# Mutating a minibinder against a PhiE125 gp8 family phage protein

The target, a PhiE125 gp8 family phage protein from Phyllobacterium: MTMTLIKPPALEPVTLVEVRQFLRLADNNEDELLEGLVKAARETLETQTGLALINQTFRLYIDQWPSRGLIRIGKYPLQSLGPVTAFGDDGSPSVIAEHDLHLETASRPARLYIASRAGNAGALEVDFVAGFGETGKDVPDALRHAILTLVAHWYEFRGVYGAVQQPVSYPPAFERVIGLWRKVSL

The starting binder, 70 residues long: DDDIVIYNEEQARAYIESSEVTEEEREIREKALQKILDFAAAQGREEGGPSMDWLYYPLKKFILKRRAAR

Predicted complex (target, then binder):
């Protein structure tokens, strides 16, 4: 099972204005650095939790037909389902009709049920959108603050790190939020 | 499985055009490759882009299945 990001988020969960205010910076001279720190913090949080904060499009490849036609989608929250493609025993792609797809989003992970297996299909491709919404206002405040906390941590230690080192541990506040949001992967 | 390397069109064509296969088998493999390429083009996928590499996995599995059956 392989997942690829095919459409990245259009913006970050926090703005540079918010970051500068959190750090108590009077000017925007370090915006390029801060932009990089925000991106890195967001990617770190998303990787540690299995979340997508701002809406983004993923492509999931499954190299075997799923048991009982059940696929668990490992990104939360699931916003919408894109095309689902079956690959026949000759490698031929065919898009699965919507009436054969049943998406359940109340759980984490979300469950995709495929009502029937066309022919001898042995692989699947699933496109989907995950995220809390299109802007930072849609992202839970605790997650936005976790990003700000991690950015502030890295910013405070920017002169100590040099170009190649990062802190051994994350701030306790960040780790607490990660612990609360960590994906259920059983 | 491990003796076939197909991660792009060039490698796929090299395997399809091998002198070790019959003309009939070559035609079957070419049709399978063309379906994948047509699908990729319809979706605007390009070599080296996201998820393009994995499209060749169904083709590899198909070729291996047919080789085992012969």
């Amino acid at each position: 099972m392989t997942m690829t990001l095919i459409k990245p988020p259009a913006l970050e969960p926090v703005t540079l204005v918010e970051v500068r205010q959190f750090l108590r910076l009077a000017d925007n001279n370090e915006d390029e650095l801060l932009e990089g720190l925000v991106k890195a913090a967001r990617e770190t949080l998303e990787t540690q939790t299995g979340l997508a904060l701002i809406n983004q499009t993923f492509r999931l490849y499954i190299d075997q037909w799923p048991s009982r036609g059940l696929i668990r989608i490992g990104k939360y929250p699931l916003q919408s389902l894109g095309p689902v493609t079956a690959f026949g025993d000759d490698g031929s792609p065919s898009v699965i009709a919507e009436h054969d797809l049943h998406l359940e989003t109340a759980s984490r992970p979300a469950r995709l049920y495929i009502a029937s297996r066309a022919g001898n299909a042995g692989a699947l491709e699933v496109d989907f959108v995950a995220g809390f919404g299109e802007t930072g206002k849609d992202v839970p405040d605790a997650l936005r603050h976790a990003i700000l906390t991690l950015v502030a941590h890295w910013y405070e230690f920017r002169g100590v790190y040099g170009a190649v080192q990062q802190p051994v541990s994350y701030p306790p506040a960040f780790e607490r939020v990660i612990g609360l949001w960590r994906k259920v992967s059983l | 499985d491990d003796d076939i390397v197909i991660y792009n069109e060039e490698q796929a064509r090299a395997y399809i055009e091998s002198s070790e296969v019959t003309e009939e088998e070559r035609e079957i493999r070419e049709k399978a490759l063309q379906k994948i390429l047509d699908f990729a083009a319809a979706q605007g996928r390009e070599e080296g882009g996201p998820s393009m590499d994995w499209l060749y996995y169904p083709l590899k599995k198909f070729i291996l299945k047919r080789r085992a059956a012969r």

The site is a face of the target's strands, where aromatic Y61 and F87 lie among charged R59, D63, D89, D90 and E125. The binder covers it with its second and third helices and the loop between them. All structures and binding effects here are computed predictions, not experimental findings.

Each mutant is built on, and compared with, the working design, meaning the best so far. Mutations always belong to the binder.

## F39Y and W54R

With F39Y and W54R, the modelled binder holds the target about as firmly as before. On helix 2, Y39 keeps phenylalanine's packing against target T85, F87 and P93 and adds hydrogen bonds to T85 and E125. On helix 3, W54 rests on target R59 and Y61, whereas R54 reaches only T2. A gain and a loss may be cancelling. The working design stays.

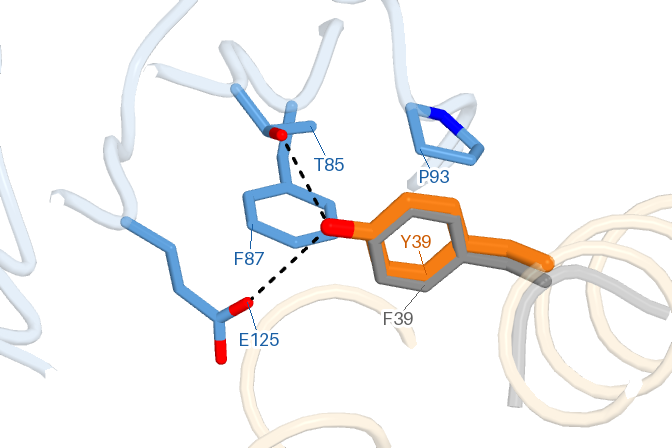
F39Y beside target T85, F87, P93 and E125, with the old side chain gray, the new one orange and target residues blue. Only one of the repeated predictions is pictured each time, with dashes for its possible hydrogen bonds; a bond that most other predictions lack is treated as absent in the text.

## F39Y

F39Y alone is expected to improve binding. The ring packs as before, and its new hydroxyl bonds to target T85, a good fit for a partly polar patch. This suggests that W54R offsets the benefit in the previous mutant. F39Y enters the working design.

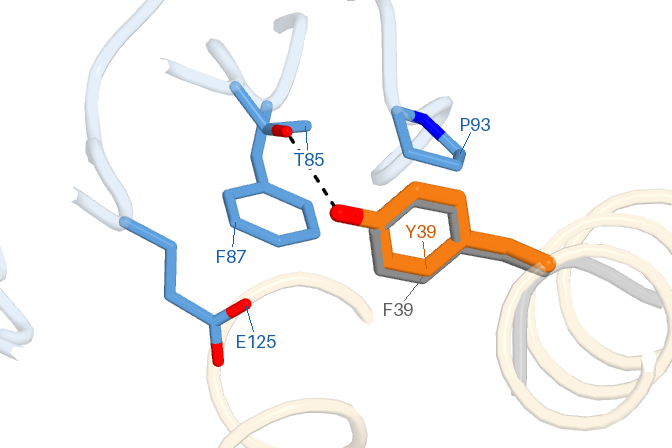
F39Y with target T85, F87, P93 and E125.

## K35N and R45Y

According to the structural model, K35N with R45Y greatly decreases binding. In the working design, K35 on helix 2 forms a salt bridge with target D90, and loop residue R45 forms another with E125. Removing both may cost too much, but the mutant has no reliable pose to check this against. Neither mutation is kept.

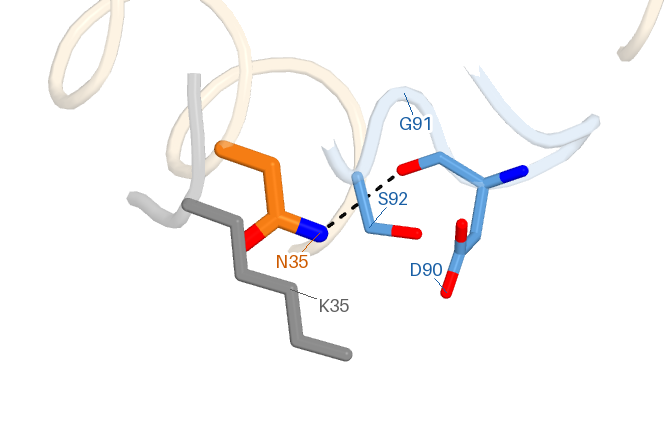
K35N with target D90, G91 and S92.

## K35L and F62L

The predicted verdict on K35L with F62L is sharply reduced binding. Leucine cannot reproduce K35's salt bridge to target D90, and it is smaller than F62, which lies against D89 and D90 from helix 3. Both mutations alter the hold on one acidic loop, though the uncertain docking leaves the cause open. The pair is dropped.

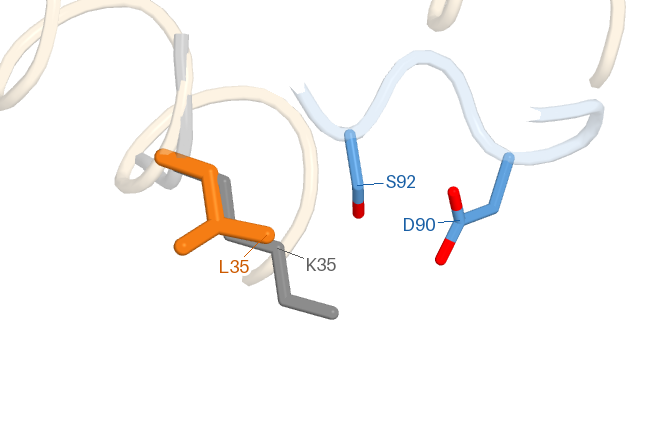
K35L, overlaid on the earlier design's pose, with target D90 and S92.

## L55M and P58A

The computed status of L55M with P58A is affinity far below the working design's. Both original residues sit on helix 3 and touch target F87, with P58 also reaching G91. Flexible methionine and small alanine might cover that ring poorly, but no dependable pose emerges. Both are discarded.

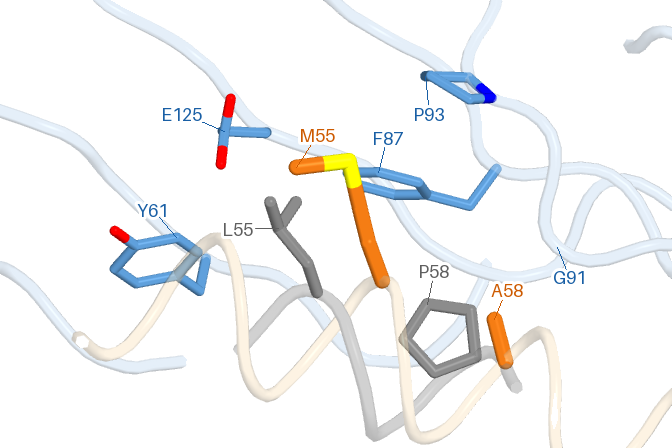
P58A and L55M with target Y61, F87 and G91.

## W54F and P58R

Here is what W54F with P58R does in the model: it lowers affinity steeply. W54 spans target T2, M3, T4, R59 and Y61, while the smaller F54 meets Y61, F87 and E125. R58 leaves proline's partners, F87 and G91, for A123. The binder shifts, and its K61 loses a hydrogen bond to the backbone of target D63. Either mutation could be responsible, and neither stays.

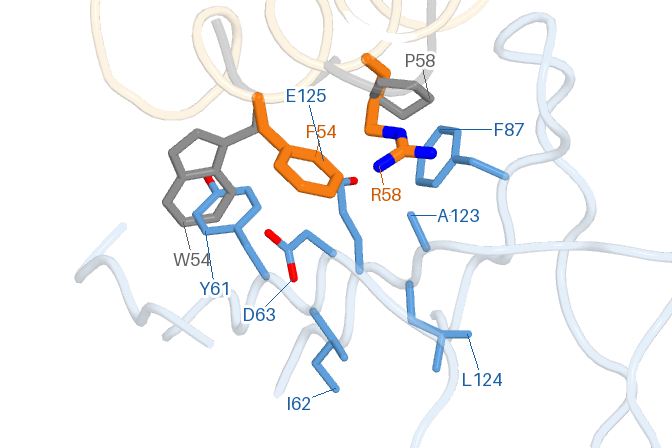
W54F and P58R with target Y61, F87, A123 and E125.

## G49E and F62I

With G49E and F62I, the binder is predicted to hold the target less firmly. Loop position 49 makes no lasting contact as either residue. I62 touches target D90 but gives up phenylalanine's contact with D89. That loss may matter, or the loop may need glycine's flexibility. The working design is unchanged.

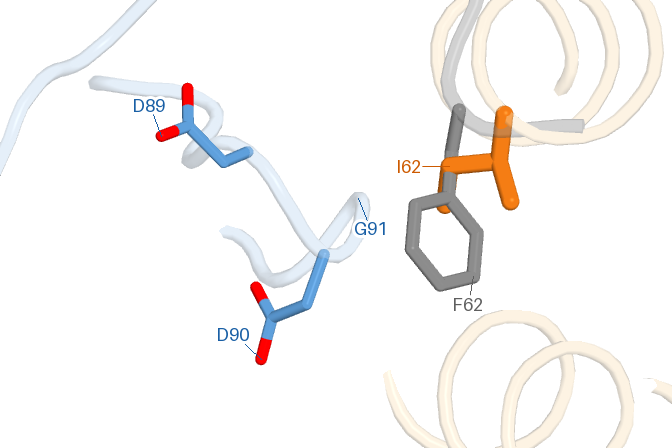
F62I with target D89, D90 and G91.

## P58L and R66K

P58L with R66K is expected to improve binding. L58 keeps the contact with target F87 and trades G91 for A123, giving these nonpolar residues a larger hydrophobic partner. Leucine also generally suits a helix better than proline. Nearby, binder S51 gains a hydrogen bond to target Y61, and W54 moves from T2, M3 and T4 toward I62. Position 66 on helix 3 has no stable contact either way, so P58L is the likelier cause, though it is not tested alone. Both are carried forward.

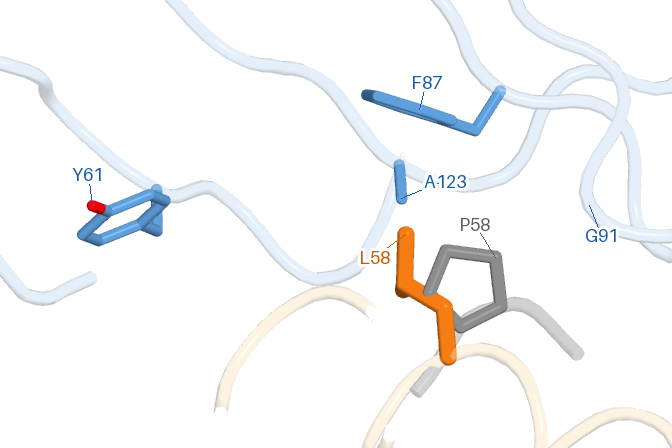
P58L with target Y61, F87, G91 and A123.

## L55F and F62R

According to the structural model, L55F with F62R leaves binding about the same. F55 sits against target F87, as leucine does. R62 replaces packing on D89 and D90 with a salt bridge to D89, a hydrogen bond to the D63 backbone and contact with G122. However, binder K65 and K61 lose those same polar links, so arginine seems to take over existing jobs. The mutant is set aside.

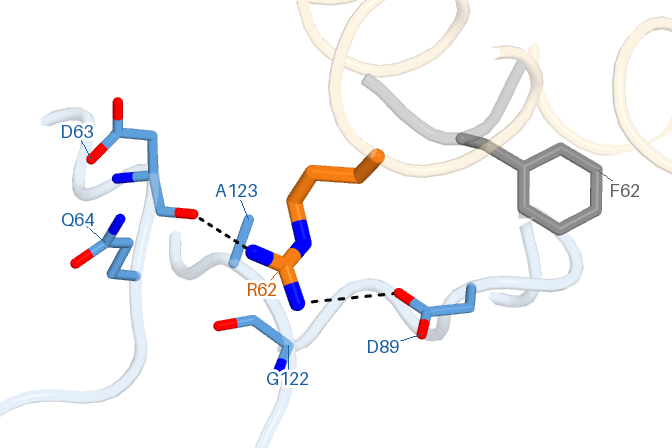
F62R, with the old binder overlaid on the new pose, beside target D63, D89 and G122.

## L58M

The predicted verdict on L58M is greatly reduced binding. Methionine touches the same target residues as leucine, F87 and A123, so the contacts do not explain the drop. Leucine's branched, less flexible shape may fit better. L58 stays.

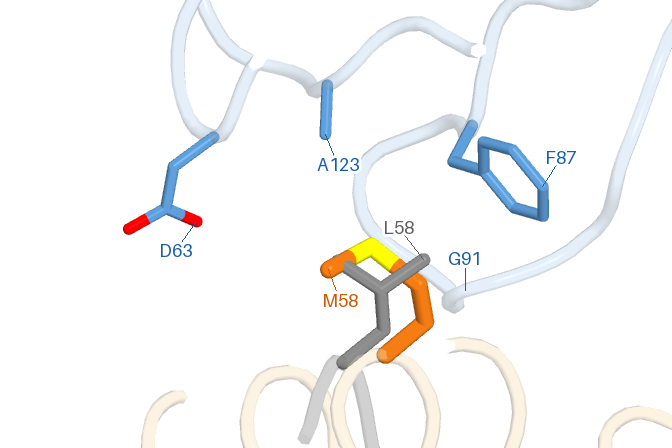
L58M with target D63, F87, G91 and A123.

## R45Y

The computed status of R45Y is affinity improved over the working design. R45 pairs with target E125 but also puts its positive charge beside target R59. Neutral Y45 packs against both and hydrogen bonds to both, plausibly removing the repulsion while still engaging the charged pair. It is adopted.

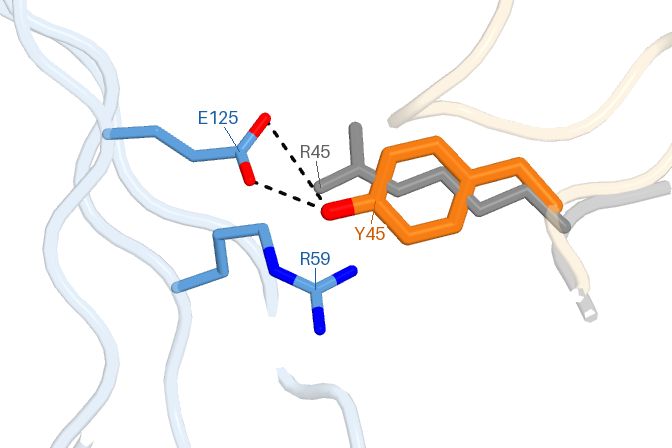
R45Y with target R59 and E125.

## K35N and Q43K

Here is what K35N with Q43K does in the model: it raises affinity. N35 gives up the salt bridge to target D90 and the hydrogen bond to S92, instead bonding to the D90 backbone and nestling against G91 and S92. On helix 2, Q43 has no regular partner, whereas K43 forms a salt bridge with target D127, despite nearing R59. Their contributions cannot be separated, and both are kept.

The binder now contains K35N and R45Y, which fare badly together earlier. The intervening mutations at 43, 58 and 66 may account for the difference.

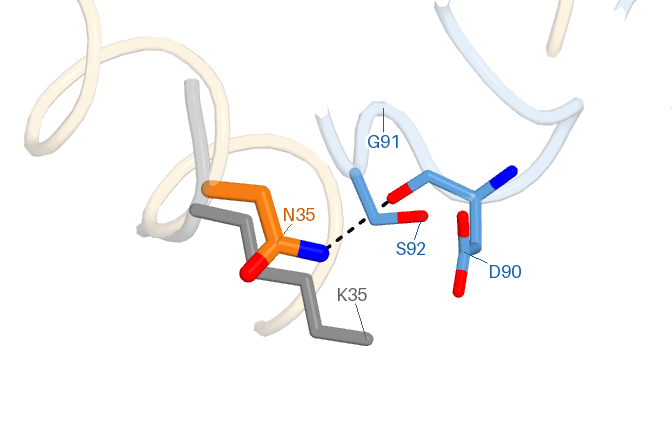
K35N with target D90, G91 and S92.

## A32T and F62I

With A32T and F62I, the modelled binder holds the target more firmly. T32 on helix 2 touches target D90, as alanine does, and I62 retains only D89 of phenylalanine's two partners. Binder K66 gains a hydrogen bond to the D89 backbone, and K61 packs against target D63, so the benefit may be indirect. Since F62I also appears in a losing pair, its value may depend on context. Both join the working design.

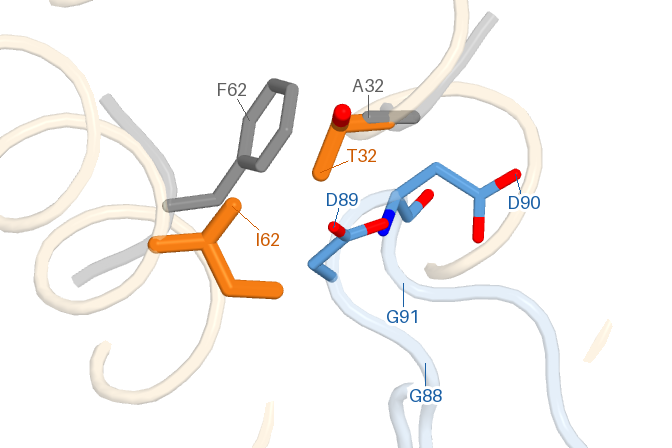
F62I and A32T with target G88, D89, D90 and G91.

## Y57L and L58K

Y57L with L58K is expected to weaken binding severely. Y57 on helix 3 packs against target D63 and hydrogen bonds to it, while L57 loses touch with the target. K58 still reaches F87 and A123 but brings a charge to a nonpolar patch. Binder W54 also loses its hydrogen bond to target E125, gaining one to D63. Either mutation could do the harm, and both are dropped.

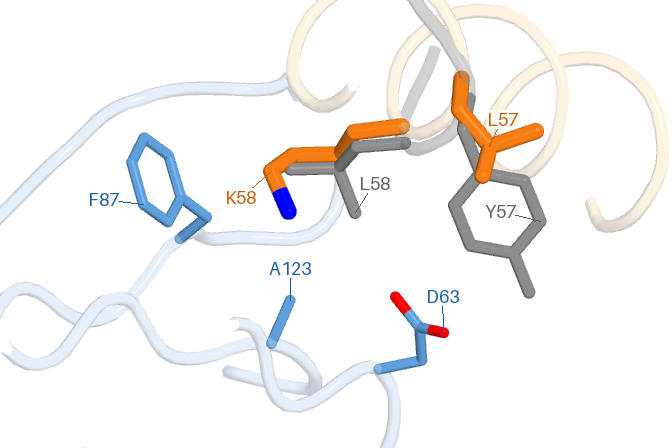
L58K and Y57L with target D63, F87 and A123.

## K43E and Y57R

According to the structural model, K43E with Y57R decreases binding. E43 removes the like charge near target R59 but finds no partner, perhaps because D127 and E125 are also acidic. R57 abandons D63 and only grazes target T2, and binder Y39 loses its hydrogen bond to T85. The pair is not kept.

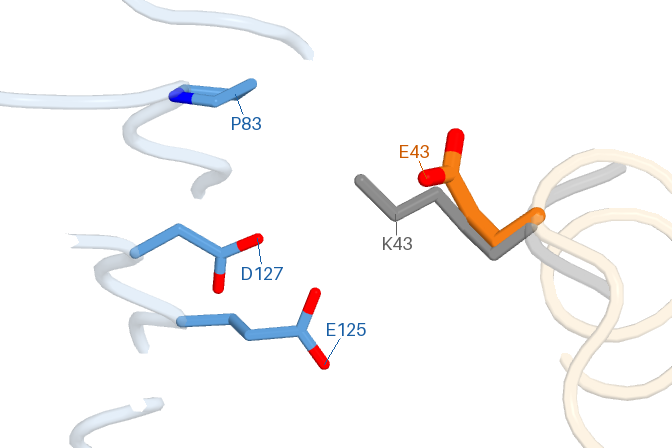
K43E with target P83, E125 and D127.

## The final design

The best design overall is the mutant that adds A32T and F62I: DDDIVIYNEEQARAYIESSEVTEEEREIREKTLQNILDYAAAKGYEEGGPSMDWLYYLLKKIILKKRAAR

It carries A32T, K35N, F39Y, Q43K, R45Y, P58L, F62I and R66K. Its predicted binding is far better than the starting binder's, and its interface is modelled with confidence.

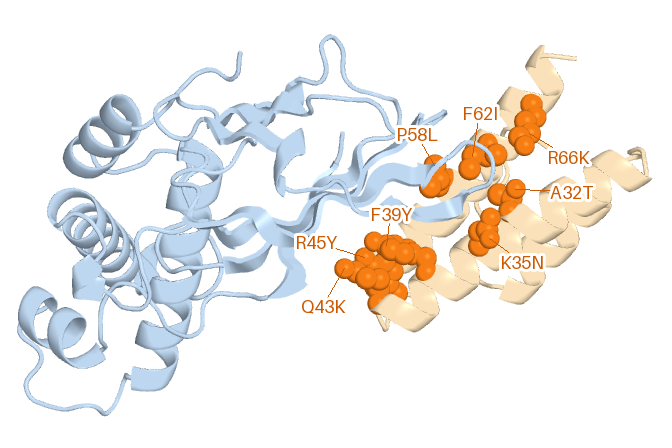
The final complex, with the target pale blue, the binder pale orange and side chains that differ from the start as orange spheres.

## What this target wants

The predictions favor a hydrophobic center, with binder L55 and L58 on target F87 and W54 across Y61, I62 and A123. Around it they favor tyrosines that both pack and hydrogen bond: Y39 at target T85 and E125, Y45 at R59 and E125, and Y57 at D63. The first two gains are each shown by a single mutation.

At the edges, the favored design uses binder N35 and K66 to bond to the backbone of the target's D89–D90 loop, with T32 and I62 packed alongside. Binder S51 bonds to target R59 and Y61, and K61 to the D63 backbone. The evidence for these individual choices is less direct.

The predictions argue against methionine at 58 and, from paired mutations, against a charge at 58 or replacing W54 or Y57. An added salt bridge does not guarantee better predicted binding, and a mutation from a losing pair can still belong in a better design.